# Minibinder variants against a DUF2071 protein

The target is a DUF2071 domain-containing protein from Actinomycetota. Its binding site includes a strand available for backbone pairing, a hydrophobic patch beside that strand, and a rim of charged residues, many of them arginines.

Target sequence: MTATPGPSDTGSGEGSPLAGYPVTPPPLPGPVAFDQRWRELTFVHWPVRPESVEHLYPPGTRPDVFADGMTYVALVPFVMSSTKIGTALPLRYFGSFLETNIRLYSVDDAGRHGVLFRSLETARLAVVPVTRIGLGVPYTWAKMRMTRSDEQITYDSVRRWPRRGLRSLLTITIGDVVQPTALEIWLTARWGAHTRKAGRTWWLPNEHGPWPLQAAEIVELHDELLDASGVQPAGDRLRPLFSPGVRTRFGRPCLVQ

The starting design is a 63-residue minibinder: RPRRSRGSRHTFVWEQDDDEPTIILTITGPNTDLSDDEIRYFRDRYRVDVERAGDRYVLRRRR

The two are predicted to dock like this:
Amino acid sequence: MTATPGPSDTGSGEGSPLAGYPVTPPPLPGPVAFDQRWRELTFVHWPVRPESVEHLYPPGTRPDVFADGMTYVALVPFVMSSTKIGTALPLRYFGSFLETNIRLYSVDDAGRHGVLFRSLETARLAVVPVTRIGLGVPYTWAKMRMTRSDEQITYDSVRRWPRRGLRSLLTITIGDVVQPTALEIWLTARWGAHTRKAGRTWWLPNEHGPWPLQAAEIVELHDELLDASGVQPAGDRLRPLFSPGVRTRFGRPCLVQ
Amino acid sequence: RPRRSRGSRHTFVWEQDDDEPTIILTITGPNTDLSDDEIRYFRDRYRVDVERAGDRYVLRRRR
């Protein structure tokens, strides 16, 4: 007798951890504002008690909570490349640059599930004022380095501004392609960001195809960005995941209220 | 992603502070030349020009 898994009704059923969750992106409202590629990306997640971070969320939003009663925080280093206005006009000045994000998970009063960035390290100084003023996204400036040799990648950053000296160092080995769990879909199928700009809370919608995901093992992790963001993990990290990347497109921001 | 050259190893280092990134590709092994496909891969993926400099390649942002 071969082992045959029993049938399961896991997709859109009401008992599913993803019931009612948009696993594919909604259509962008209006025309594409920006077109980017996120490459060589690693996800590292920790569970967080929602009440411990509620104070960090802008009005009209709250911690997004998974079926396990937890919210999450992520460390996400990658290469930002090929930024374009619309779908065709490249921003040559911004070109490609290294980035490392600390992000929380958010939901708003209209039921939109997104991310709340705590910091976005960038190696490209001009990105910082442009994104803070234009989008309310808290980019920070850092000296950054990425080394890749075969199946190993190292991301290293040292903050220049604000709060000089904060370090994030991550080395992983990259393994085989994997399929995401329900939780991993919920963490990576995020279709916008909540931002705070000019005294208002905004939704910045994005869309991308499914992440191509590979297993990763952490060889070394030294990160000061998580604590500096005011977030305390409530348990052990999840398995890390690597992606060669996605193309992502952003629509026009809209008010949350 | 191009297949790696037989017997050759690529080590890619990207360093960046606030100006043009410094990107160095070091190749070790019996064949230290990049193929045309490998040059296209780096040029398109990172939007760089690929120049041989001694025992390595220097990748410079395209203008």

All structures and binding effects described here come from computation rather than experiment. Each candidate carries one or two substitutions and is compared with its parent, the best design up to that point.

## The hydrophobic patch and the binder's termini

The binder is changed by W14F/R47G, and predicted binding is impaired. In the parent, Trp14 on the binder's first strand rests against target Val79, Ser96, Phe97 and Leu98 and pairs its backbone with target Met146. Binder Arg47, in a loop, leans on target Ser82. The candidate has no reliable modelled pose. Phenylalanine may cover too little of the patch, and glycine may loosen the loop, but the two effects cannot be separated. The starting design remains the parent.

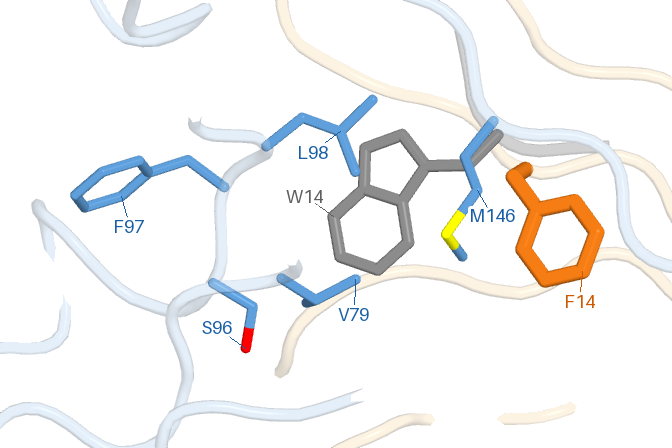
W14F overlaid on the parent's pose near target Val79, Phe97, Leu98 and Met146, with the old side chain gray, the new one orange and target residues blue. Here and below, any dashes link polar atoms that lie close in one sampled model; the description keeps to bonds found in a majority of the models.

With R61N in place, predicted binding is much stronger than for the parent. Arg61, in the binder's C-terminal loop, sits close to the like charge of target Arg124, whereas Asn61 only grazes target Gly95 and Ser96. Binder Arg45 and Tyr46 gain backbone hydrogen bonds to target Ser81 and Ser96 respectively, while binder Val13 loses contact with target Arg145. Since asparagine itself touches so little, the benefit probably comes from relieving repulsion and letting nearby residues settle. R61N is carried forward.

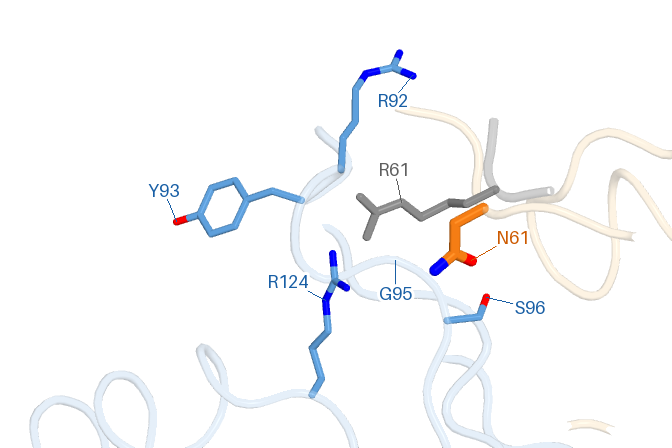
R61N, shown with target Arg92, Gly95, Ser96 and Arg124.

Q16V/N61Y is predicted to destabilize the complex severely. In the parent, Gln16 on the binder's first strand lies against target Phe97 and Ala123 and pairs its backbone with target Met144, while binder Asn61 makes only glancing contact. The candidate cannot be placed with confidence. A short, branched valine may lack the reach of glutamine, or a bulky tyrosine may crowd the target loop around Gly95. Neither substitution is kept.

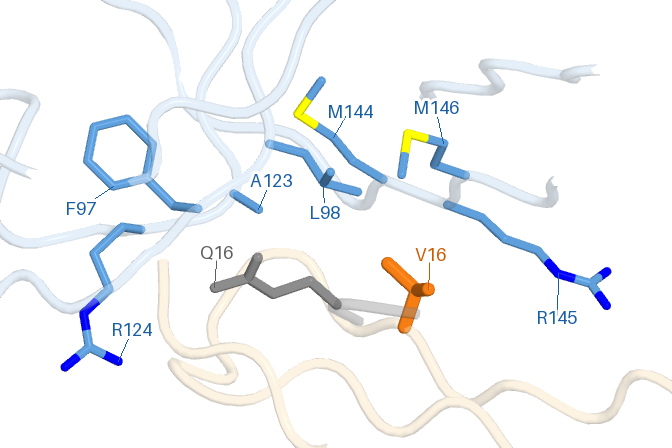
Q16V overlaid on the parent's pose, with target Phe97, Leu98, Ala123 and Met144.

Changing the binder by R1F enhances predicted binding. At the binder's N-terminus, Arg1 puts a positive charge near target Arg148. Phe1 instead lies against that arginine, and binder His10 gains a backbone hydrogen bond to target Ser149. An aromatic ring is a good partner for the flat guanidinium group, so the substitution plausibly turns a repulsion into a useful contact. This candidate becomes the parent.

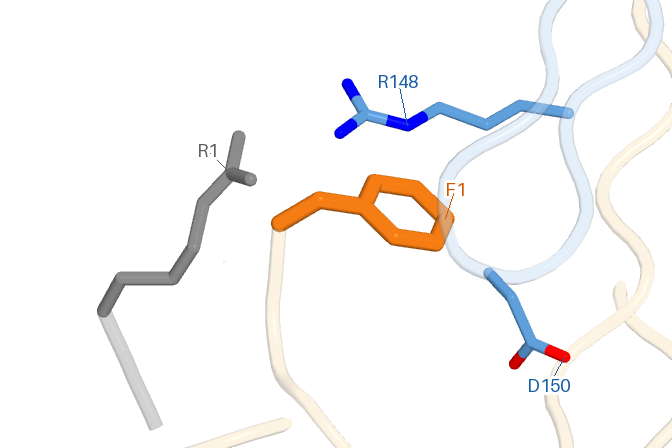
R1F beside target Arg148 and Asp150, with the old binder overlaid on the new pose.

## The helix and the paired strand

With R45I in place, modelled binding is weaker than for the parent. Arg45, on the binder's helix, touches target Arg39 despite their like charges. It also forms a salt bridge with target Glu40 and a hydrogen bond to the backbone of target Pro244. Ile45 retains only the contact with Arg39, which suggests that the lost polar interactions outweigh the relief from repulsion. The parent stays.

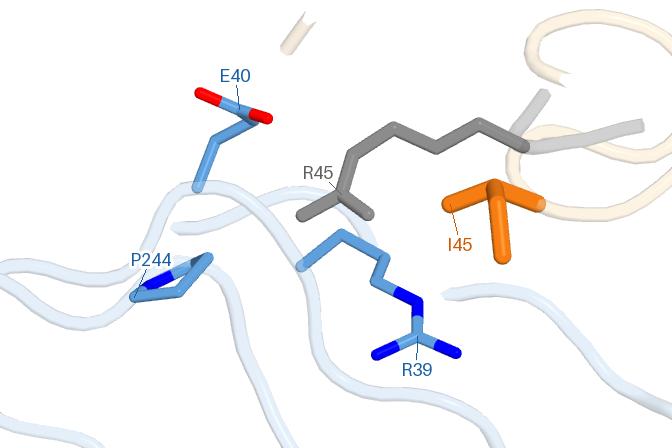
R45I, shown with target Arg39, Glu40 and Pro244.

The computed outcome of Q16Y/Y46R is a far less stable complex. In this parent, binder Gln16 has its earlier contacts and also hydrogen-bonds to the backbone of target Leu98. Tyr46, on the binder's helix, touches and hydrogen-bonds to target Glu40 and has a backbone hydrogen bond to target Ser96. No dependable pose emerges for the candidate. Tyrosine may be too large for the glutamine's space, and arginine brings positive charge toward a rim already rich in it. Both substitutions are dropped.

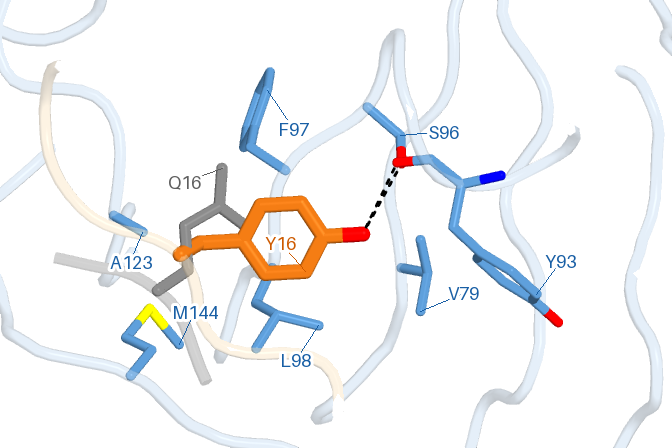
Q16Y, shown with target Phe97, Leu98, Ala123 and Met144.

The binder is changed by H10S, with no net effect on predicted binding. Either residue at this first-strand position makes a backbone hydrogen bond to target Ser149, so the side chain seems to matter little. Contacts elsewhere are reshuffled: for example, binder Phe1 reaches target Met146, while binder Phe12 loses its packing against target Met146 and Arg148. The parent keeps His10.

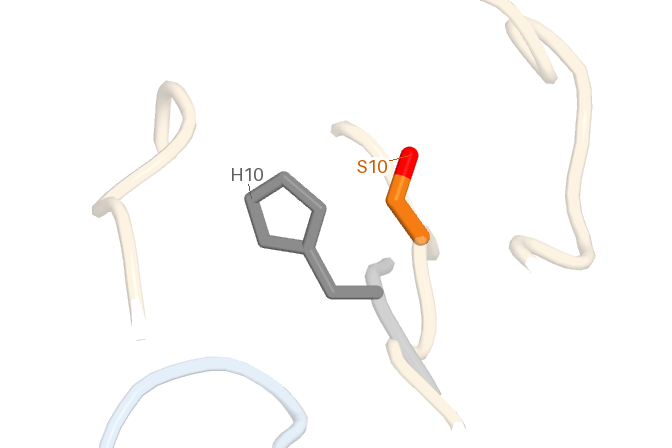
H10S with the old binder overlaid on the new pose and no target residue near enough to draw.

With T11L/E15V in place, binding is expected to be much weaker than for the parent. Both positions lie on the binder's first strand, where Thr11 skims target Arg148 and Ser149, and Glu15 skims target Lys143, Met144 and Arg145. Such light contacts do not explain so large a loss, and the candidate's pose is uncertain. Removing an acid near basic target residues might contribute. The pair is not kept.

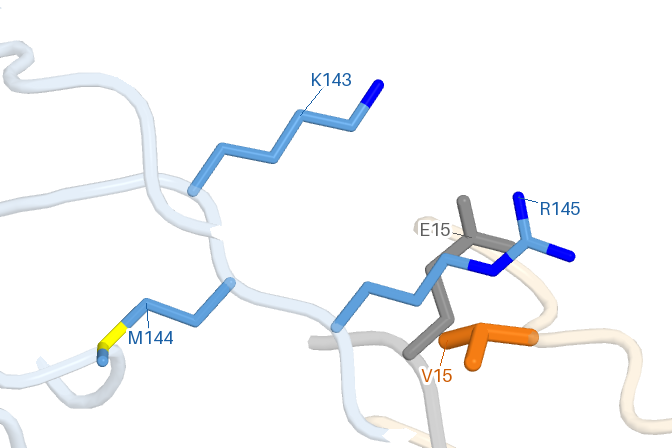
E15V overlaid on the parent's pose, with target Lys143, Met144 and Arg145.

Y46K/N61H greatly destabilizes the modelled complex. In the parent, binder Tyr46 engages target Glu40 and Ser96, and binder Asn61 just brushes that serine. The candidate's contacts cannot be assigned reliably. As with Q16Y/Y46R, a flexible cation replaces the ring at binder position 46, which suggests that the tyrosine matters, although neither candidate isolates it. The parent is unchanged.

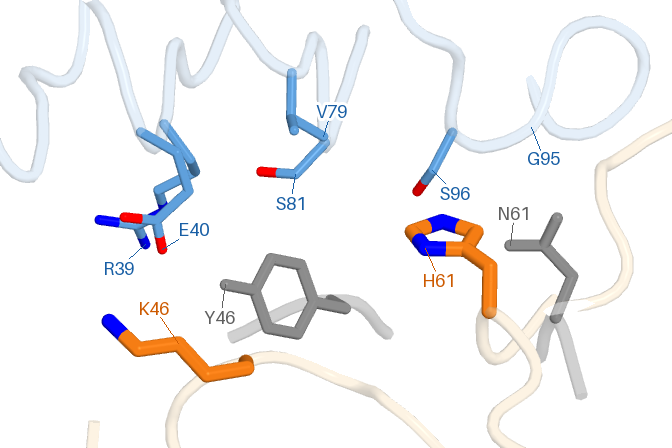
Y46K/N61H overlaid on the parent's pose, with target Glu40, Val79, Gly95 and Ser96.

Changing the binder by W14D severely impairs predicted binding. Binder Trp14 covers the patch formed by target Val79, Phe97 and Leu98, and with aspartate there no trustworthy pose is found. A small charged side chain cannot cover the same surface and is costly to bury, which is the likely cause. This single substitution ties the loss to position 14 and agrees with the result for W14F/R47G. Trp14 stays.

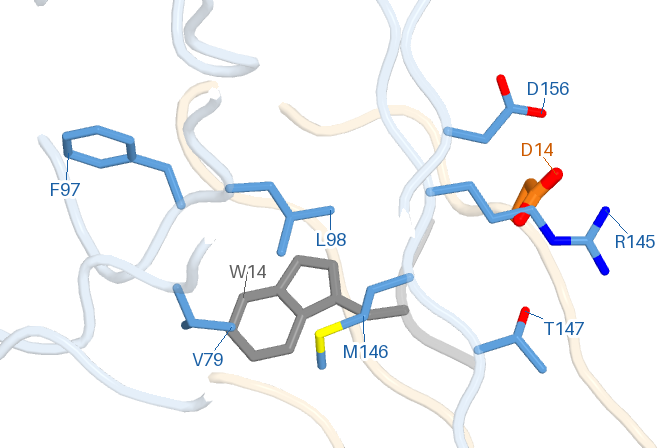
W14D overlaid on the parent's pose, with target Val79, Phe97, Leu98 and Met146.

## The charged rim and the loop after the first strand

With R45H/R47D in place, predicted binding is stronger than for the parent. Binder His45 gives up arginine's salt bridge to target Glu40 and its bond to target Pro244. Unlike isoleucine, however, it hydrogen-bonds to Glu40. It also stays against target Arg39, with a backbone hydrogen bond and without the charge conflict. Binder Asp47 keeps the contact with target Ser82 and adds a hydrogen bond to it.

Farther away, binder Asp19 gains contacts with target Arg124 and Leu125, and binder Glu20 forms a salt bridge with that arginine. Binder Asp17 loses its salt bridge to target Arg160, and binder Asp18 leaves target Trp141. Shedding positive charge while keeping polar contacts probably helps, though neither substitution can be credited alone. Both are carried forward.

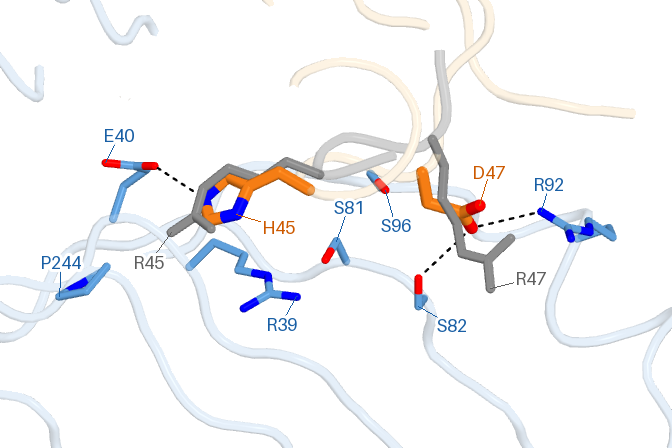
R45H/R47D, shown with target Arg39, Glu40, Ser82 and Arg92.

The predicted outcome of D19E/R62K is a less stable complex. Asp19, in the loop after the binder's first strand, holds target Arg124 through packing, a salt bridge and a backbone hydrogen bond, and also bonds to the backbone of target Leu125. Glu19 hardly reaches Arg124, although neighbouring binder residues Asp17 and Asp18 pick up polar contacts. Binder position 62 only grazes target Arg92 as either arginine or lysine. The contacts point to a poorer fit of the longer acid in this loop, without ruling out R62K. The parent stays.

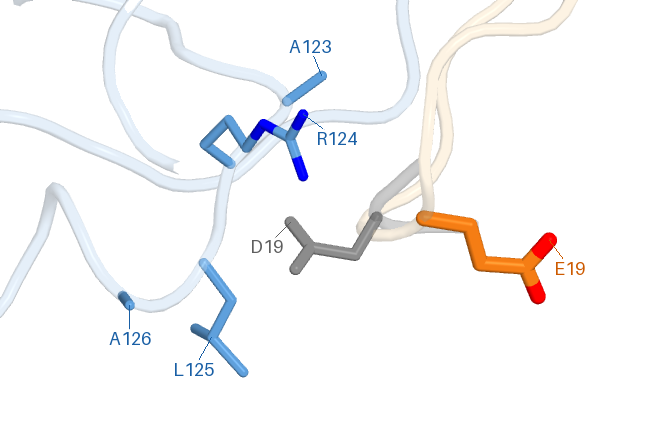
D19E, shown with target Ala123, Arg124, Leu125 and Ala126.

The binder is changed by F12L/D18G, and predicted binding is greatly enhanced. On the binder's strand, Leu12 keeps the backbone pairing with target Arg148 but loses phenylalanine's packing against target Met146 and Arg148. In the binder's loop, Asp18 has no lasting contact, whereas Gly18 makes backbone hydrogen bonds with target Ala123, Arg124 and Leu125. Binder Thr11 and Asp17 gain hydrogen bonds to target Ser149 and Trp141 respectively, while binder Asp19 loses part of its hold. Glycine can adopt backbone angles that other residues disfavor, which may let the loop lie closer to the target, but its share of the gain is not isolated. This candidate becomes the parent.

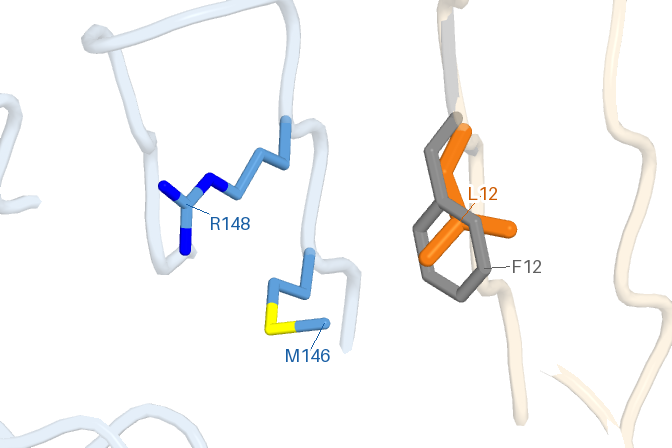
F12L beside target Met146 and Arg148.

With Y41W in place, modelled binding is about the same as for the parent. This position on the binder's helix makes only marginal contact with target Glu40 as either tyrosine or tryptophan, so the larger ring apparently finds nothing more to engage. Tyr41 is retained.

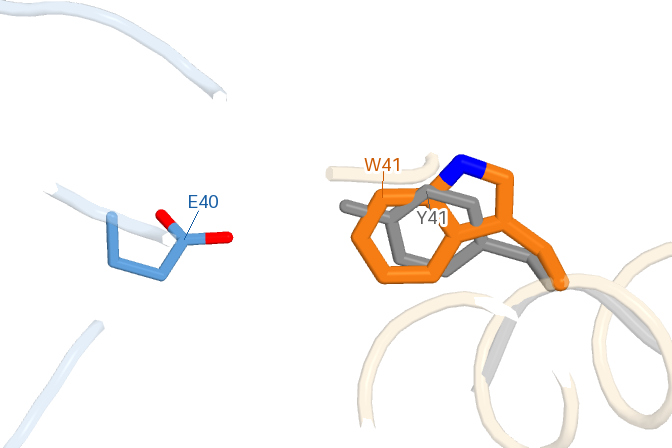
Y41W beside target Glu40.

D19E on its own leaves the predicted stability of the complex essentially unchanged. In this parent, binder Asp19 contributes just a salt bridge to target Arg124, and Glu19 trades it for light contact with target Ala123 and Arg124. The contrast with D19E/R62K may arise because binder Gly18 now anchors the loop, or because R62K contributed to the earlier loss. Asp19 stays.

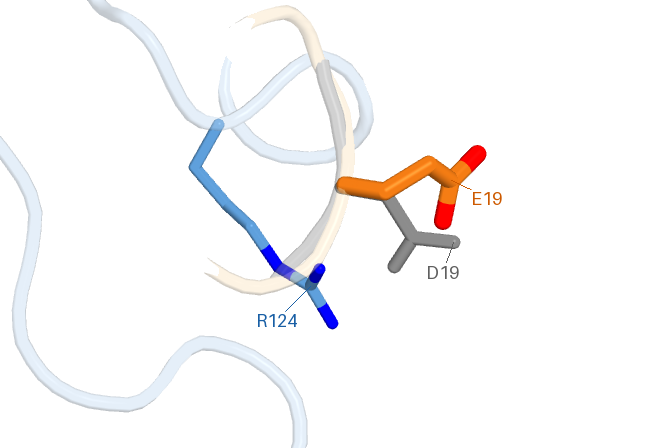
D19E beside target Arg124.

Changing the binder by L12E/D17Y sharply impairs predicted binding. In the parent, binder Leu12 pairs its backbone with target Arg148. Binder Asp17 hydrogen-bonds to target Trp141, rests against target Lys143 and forms a salt bridge with target Arg160. The candidate has no well-defined pose. Tyrosine cannot supply that salt bridge, and glutamate may sit poorly near target Met146, so either substitution could be responsible. Neither is kept.

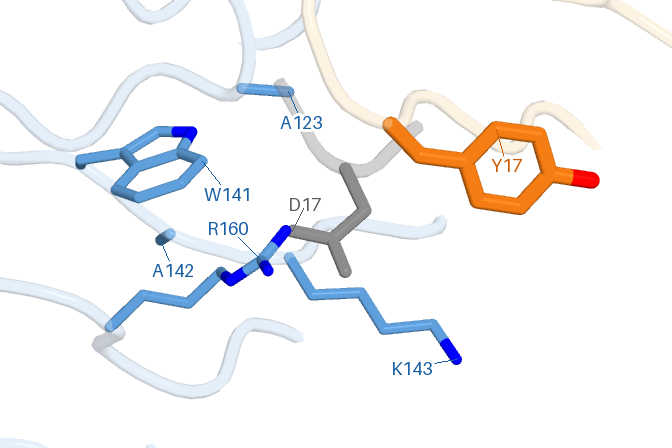
D17Y, shown with target Trp141, Lys143 and Arg160.

## The whole interface

The best design overall is the F12L/D18G candidate. It carries R1F/F12L/D18G/R45H/R47D/N61 in place of the starting residues, the last from R61N, and is predicted to bind far more strongly than the starting design, with a confidently modelled interface.

Final sequence: FPRRSRGSRHTLVWEQDGDEPTIILTITGPNTDLSDDEIRYFRDHYDVDVERAGDRYVLRNRR

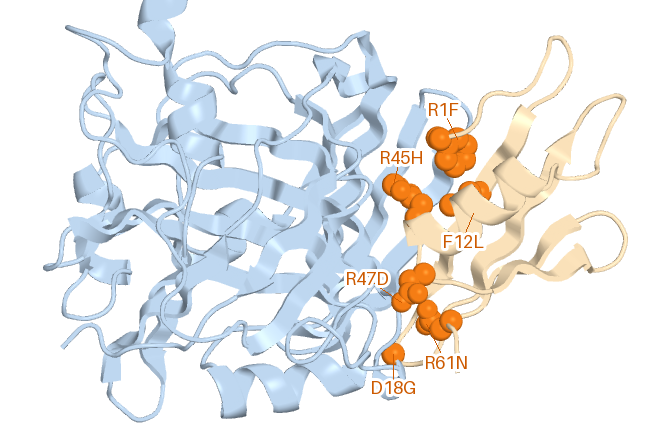
The final complex, with the target pale blue, the binder pale orange and side chains that differ from the start as orange spheres.

The predictions favor a binder whose first strand pairs with the target's, joining binder positions 12, 14 and 16 to target Arg148, Met146 and Met144. The clearest side-chain requirement is tryptophan at binder position 14, over the hydrophobic patch. Binder Gln16, Asp17 and Tyr46 also look worth keeping, as a long polar side chain, a short acid and a hydrogen-bonding ring, though the evidence for each comes from paired substitutions.

Around the rim, the favored binder has glycine at 18 for backbone contact, a hydrogen-bonding residue such as histidine at 45, and aspartate at 47, which in the final model forms a salt bridge with target Arg92. It also has an aromatic ring at 1 and a small neutral amide at 61. Binder positions 10 and 41 tolerate the substitutions tried, as does 19 in the final design. The predictions argue against placing positive charge beside target Arg124 or Arg148, putting an acid on the hydrophobic patch, or replacing a polar partner of target Glu40 with a purely hydrophobic side chain.